The target is a flavodoxin domain-containing protein from Actinomycetota.

Target sequence: MSLRILICFHSGEGQTAKVVDRMREVLEAAGCEVVVSQAGDDPSPEGFDGVIVGDSIHAGQHSRALKRWIARHGDALDASPVALFQVSLTSADSDEEHTAEAQQMVSRLLDATGLDPDLVAMFAGAIAFTRYGWLKRRMMAKIAAERTGGAEPDTSHDIEYTDWDEVEHFARDALAVFQHAG

Starting binder sequence: QEEVRGFFLDRKSGRAWAQVEKDGFTTYEFLKNYSIEEKKEFLEKHRDSIKVFINEERVTVEEAKKELDSQ

All structures and effects on binding described here were computed, not measured, and reflect how a structure prediction model judged the interface.

The first trial combined F8L and K32Q. The binder's Phe8 had rested against the target's Gln103, while its Lys32 formed salt bridges with the target's Asp116 and Asp118. The result was a large predicted loss, and the variant could not be placed reliably. Glutamine can form hydrogen bonds but carries no charge, so it may have served those aspartates poorly.

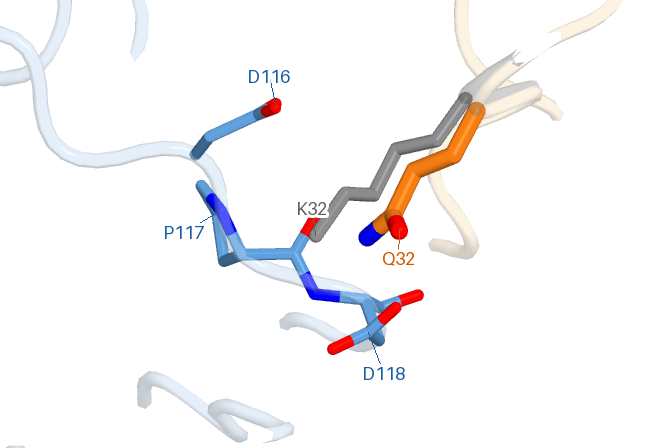
K32Q beside target Asp116 and Asp118, overlaid on the earlier pose, with the old side chain gray, the new one orange and target residues blue. In every panel, a dashed line is a polar contact in that particular model; the discussion ignores those that don't recur across predictions.

Trial 2 made R15I and E29N in the starting design. The binder's Arg15 had paired with target Asp111, lain against Leu110 and hydrogen-bonded to that leucine's backbone; binder Glu29 only grazed the target. A predicted loss followed, with no dependable pose. Isoleucine could plausibly supply nonpolar contact, but neither of arginine's polar interactions.

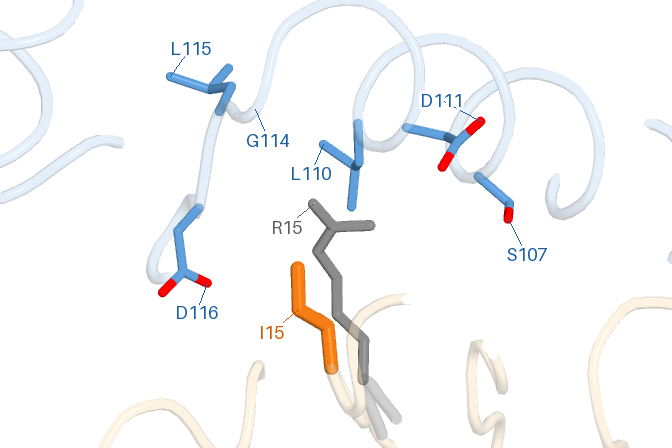
R15I with target Leu110 and Asp111.

Next came F8H and K51R. The binder's Phe8 lay against target Gln103, and its Lys51 had no consistent partner. This pair brought a predicted gain and became the working design. His8 hydrogen-bonded to Gln103 and Arg51 formed a salt bridge with target Glu96, although binder Lys22 lost its bridge to target Asp173. A polar ring and a longer positive side chain apparently suited this polar helix, but their contributions could not be separated.

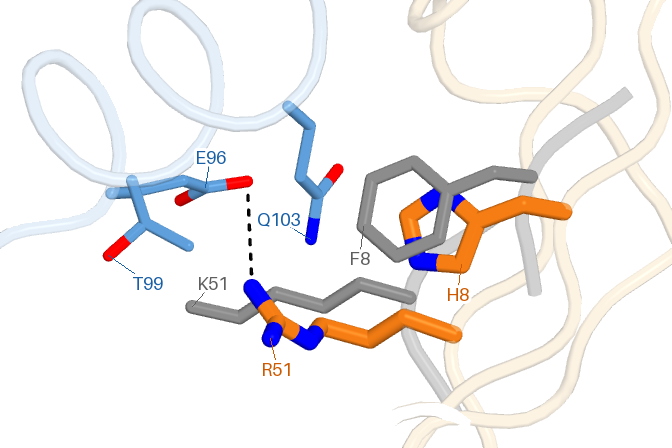
F8H and K51R with target Glu96, Thr99 and Gln103.

Trial 4 introduced W17Q and Y28F. Binder Trp17 had only brushed target Ser107. Binder Tyr28 hydrogen-bonded to target Gln103, sat against Val120 and Met122, and paired backbone to backbone with Val120. The predicted loss was large, and the binding mode became uncertain. Removing the tyrosine hydroxyl may have mattered, as may losing the tryptophan's bulk.

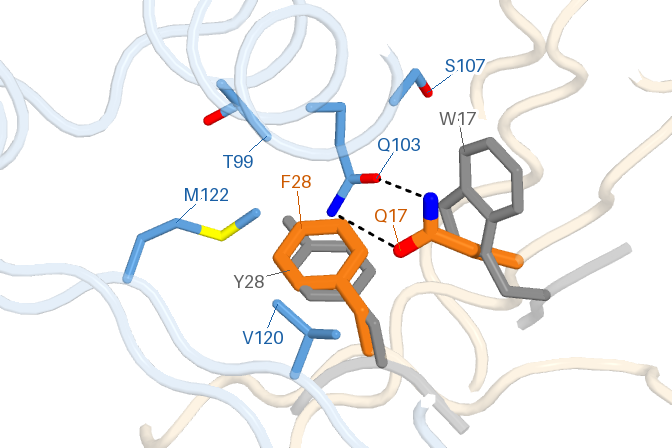
Y28F and W17Q with target Gln103, Ser107, Val120 and Met122.

In trial 5, T26I replaced a binder threonine that skimmed target Glu166, and K32Y replaced the lysine held between target Asp116 and Asp118. Together they gave a large predicted loss and no trustworthy pose. An uncharged aromatic ring was probably a poor match for the acidic loop.

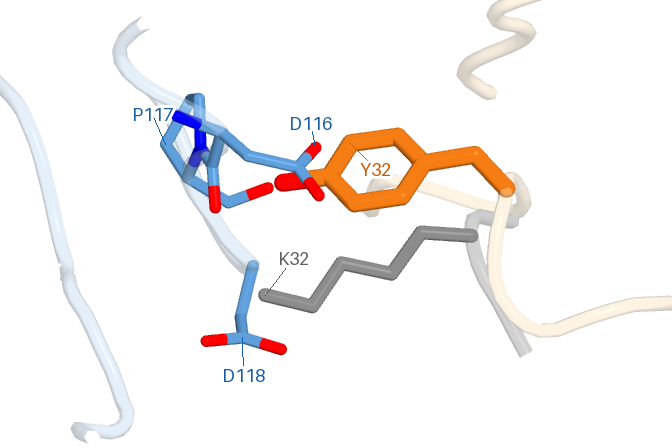
K32Y overlaid on the earlier pose, near target Asp116 and Asp118.

Y28E and F30L, in trial 6, altered the binder strand that paired with the target's backbone. Tyr28 had covered target Val120 and Met122, and Phe30 had touched target Leu110, Asp118 and Val120. The model returned a large predicted loss and could not settle on a complex. Glutamate would put a charge against nonpolar side chains, a likely cost, though the leucine's share remained unknown.

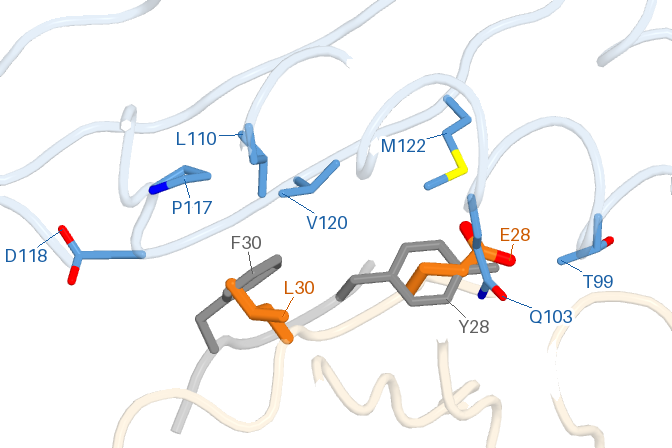
Y28E and F30L with target Leu110, Asp118, Val120 and Met122.

Trial 7 tested K22R and D23P, where the binder's Lys22 had leaned on target His169 and its Asp23 had scarcely reached it. The outcome was a large predicted loss. Arg22 formed a salt bridge with target Asp173, but Pro23 made no steady contact, and binder Phe25 came away from target Asp165. Proline restricts the backbone and may have distorted the turn leading to Phe25, outweighing the new ion pair.

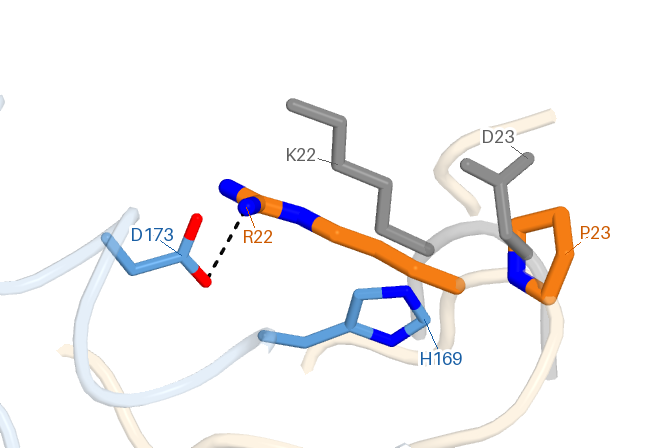
K22R and D23P with target His169 and Asp173.

Trial 8 joined Y28H to K32Y, changing the binder's contacts with target Gln103, Val120 and Met122 and with the Asp116 loop. A large predicted loss resulted, without a credible pose. Histidine offers less nonpolar surface than tyrosine, but K32Y had already appeared in a losing pair and might have been enough alone.

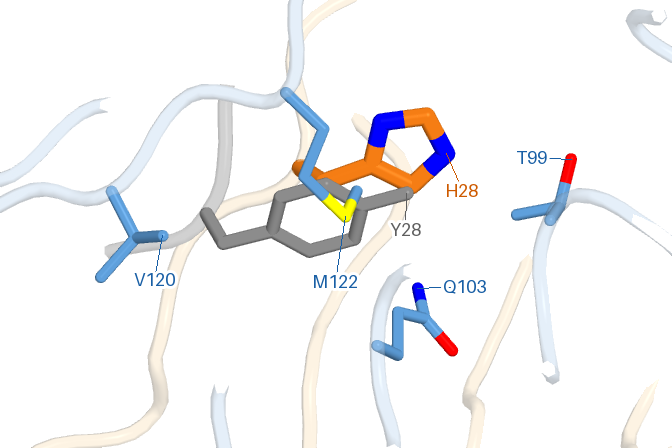
Y28H with target Gln103, Val120 and Met122.

R15V and K32R followed in trial 9, replacing the binder's partners for target Asp111 and for Asp116 and Asp118, respectively. These too gave a large predicted loss and an unresolved binding mode. Position 32 stayed positive, so the short, uncharged valine was a natural suspect, although arginine's bulkier tip might also have fitted poorly.

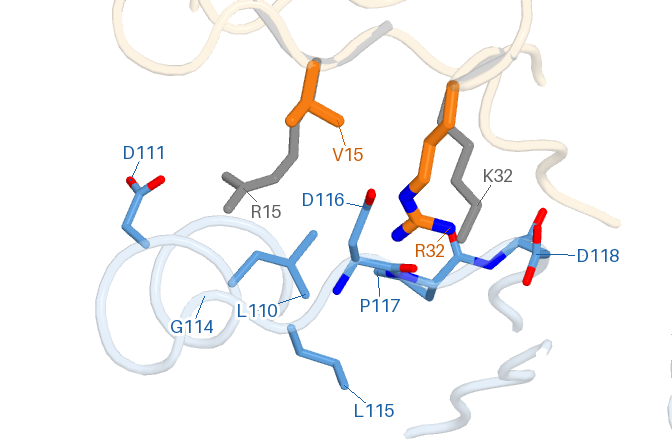
K32R and R15V overlaid on the earlier pose, with target Leu110, Asp111, Asp116 and Asp118.

Trial 10 paired Y28F with K32F. The binder's tyrosine had hydrogen-bonded to target Gln103, and its lysine had bridged the target's loop aspartates. The predicted loss was again large, with no reliable placement. Phenylalanine could supply neither polar interaction, and either omission might have been responsible.

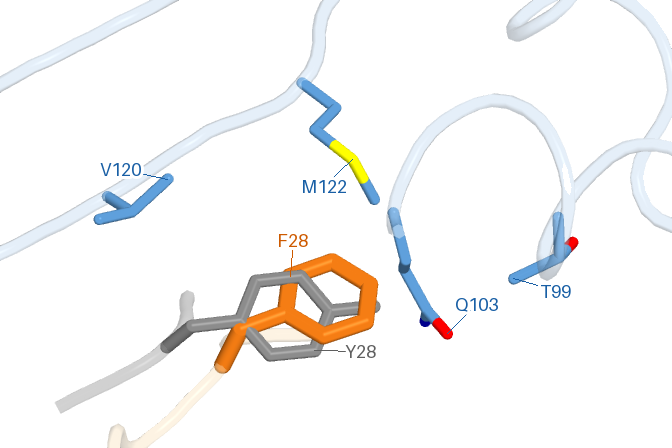
Y28F with target Gln103, Val120 and Met122.

In trial 11, R15E reversed the binder charge facing target Asp111, while F25H changed a ring lying on target Asp165, Glu166 and His169. The variant suffered a large predicted loss and lacked a convincing pose. Repulsion between binder Glu15 and target Asp111 was a likely contributor.

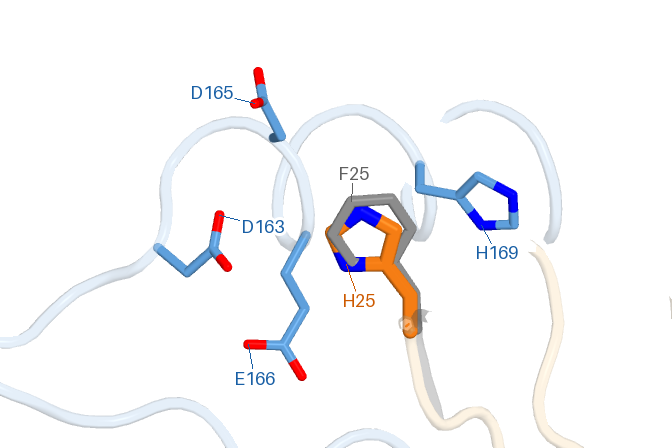
F25H overlaid on the earlier pose, with target Asp165, Glu166 and His169.

Trial 12 made R15K and R51F, replacing binder arginines that paired with target Asp111 and Glu96. This produced a predicted loss. Lys15 turned to the target's Leu115 backbone and Asp116, Phe51 found no stable partner, and binder Lys22 regained its bridge to target Asp173. The new contacts apparently did not make up for those the arginines had made.

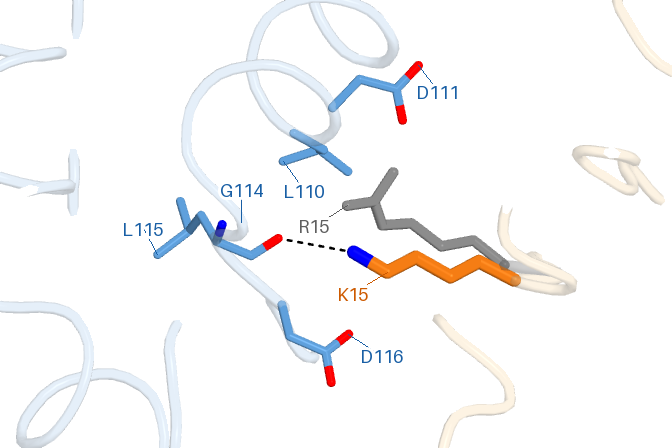
R15K with target Leu110, Asp111, Leu115 and Asp116.

R15Y and F53W made up trial 13. Binder Arg15 had engaged target Leu110 and Asp111, whereas binder Phe53 hardly reached target Glu96. A large predicted loss left the pose in doubt. Tyrosine could not preserve the salt bridge, and the larger tryptophan may have added crowding.

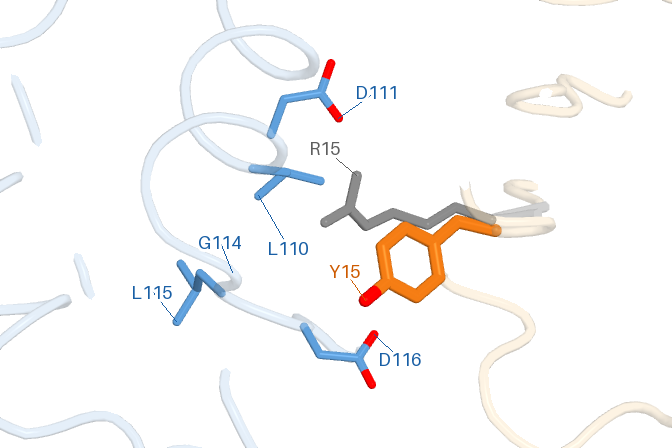
R15Y overlaid on the earlier pose, with target Leu110 and Asp111.

Trial 14 exchanged the binder's phenylalanines on its pairing strand through F25L and F30M. Phe25 had lain on target Asp165, Glu166 and His169, and Phe30 on target Leu110, Asp118 and Val120. The pair earned a predicted gain and became the working design. Leu25 kept the same partners. Met30 traded Leu110 for Pro117 and preserved the backbone hydrogen bond to Asp118, while binder Arg15 lost its hydrogen bond to Leu110. Flexible aliphatic side chains may have fitted better than flat rings, though the contacts did not clearly explain the gain.

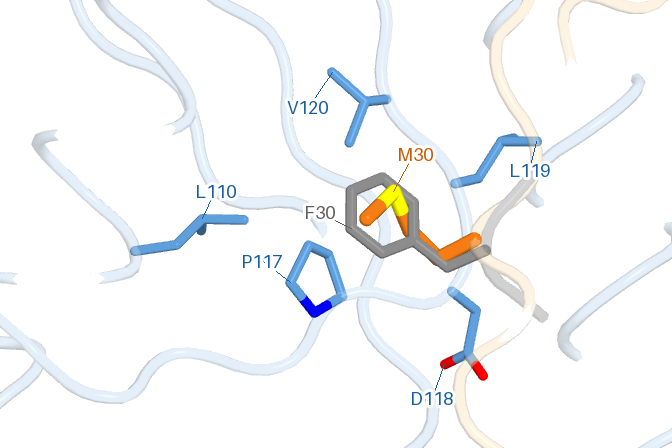
F30M with target Leu110, Pro117, Asp118 and Val120.

In trial 15, F53N and R58P changed binder residues near target Glu96, which Phe53 grazed and Arg58 now held in a salt bridge. The result was a predicted loss. Neither replacement kept a steady contact. Binder Trp17 settled against target Gln103 and Val106, but binder Tyr28 and Glu56 lost their interactions with Gln103. The missing ion pair or a proline-stiffened loop may have unsettled this edge.

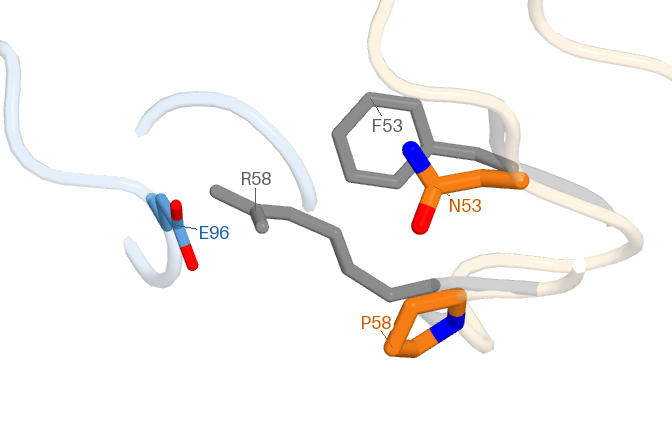
R58P and F53N with target Glu96.

Trial 16 combined W17S with L25F. Binder Trp17 lightly touched target Gln103 and Ser107, and binder Leu25 lay on target Asp165, Glu166 and His169. The model indicated a predicted loss. Ser17 barely reached Gln103 and Phe25 kept the leucine's partners, but binder Thr27 lost its contacts with target Phe170 and Asp173, and binder His8 exchanged its hydrogen bond to Gln103 for simple contact. Either mutation might have shifted how the binder's sheet sat.

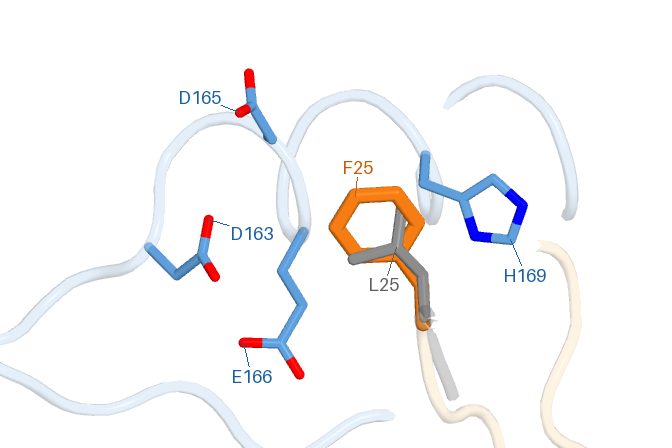
L25F with target Asp165, Glu166 and His169.

E29Y and E56Q, in trial 17, removed negative charges from the binder. Glu29 had only skirted target Asp118 and Leu119, while Glu56 rested on target Ala100 and Gln103. A predicted gain made this the working design. Tyr29 lay against target Leu119 and Asp173 and hydrogen-bonded to the latter; Gln56 kept the earlier partners. The binder's His8 hydrogen bond and Arg58 salt bridge disappeared. The added ring contact and reduced repulsion from an acidic target could both have helped.

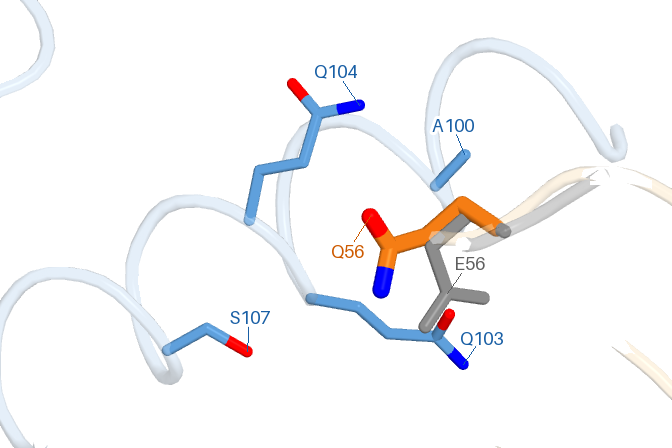
E56Q with target Ala100, Gln103 and Gln104.

Trial 18 applied D10K and R15K. Binder Asp10 had just touched target Ser107, and binder Arg15 again held target Leu110 and Asp111. The predicted loss was large, with no dependable pose. As in trial 12, positive charge alone seemed unable to replace arginine's reach and hydrogen bonding, though Lys10 may also have interfered.

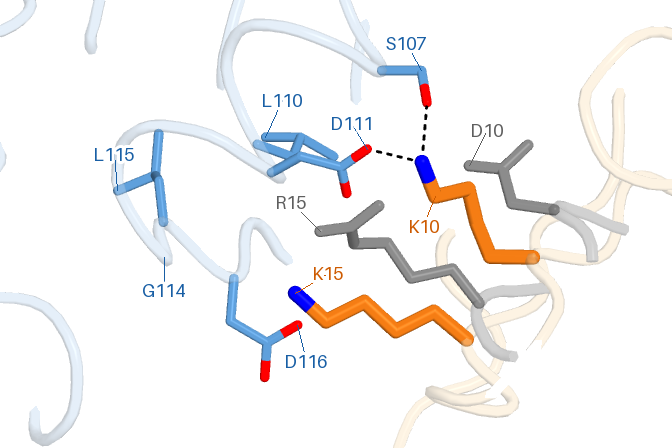
R15K and D10K with target Ser107, Leu110 and Asp111.

The best design was the one from trial 17, carrying F8H, F25L, E29Y, F30M, K51R and E56Q. It showed a large predicted gain over the start and a confidently modelled interface.

Final binder sequence: QEEVRGFHLDRKSGRAWAQVEKDGLTTYYMLKNYSIEEKKEFLEKHRDSIRVFINQERVTVEEAKKELDSQ

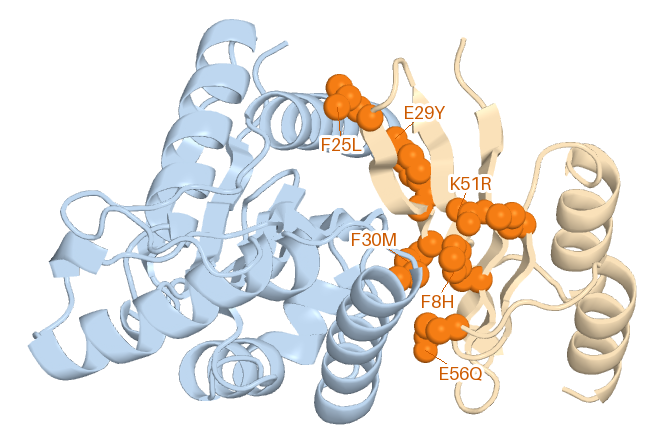
The final complex, with the target pale blue, the binder pale orange and side chains that differ from the start as orange spheres.

The predictions favored a binder strand whose positions 28 and 30 paired with the backbone of target Val120 and Asp118. Along it, they favored Leu25 against the target's Asp165–His169 stretch, Thr27 and Tyr29 combining contact on target Leu119 with hydrogen bonds to Asp173, Tyr28 over target Val120 and Met122, and a flexible, nonpolar Met30 beside target Pro117.

Around that strand, they favored positive binder side chains facing the target's acids: Arg15 at Asp111, Lys32 at Asp116 and Asp118, and Arg51 at Glu96. A neutral Gln56 suited the target's Ala100 and Gln103. Every variant that replaced binder Arg15, Tyr28 or Lys32, even conservatively, gave a predicted loss, as did those that replaced Trp17 or put proline in the loops at 23 or 58. These are the changes the predictions argued against, with the caution that all mutations came in pairs and none was judged alone.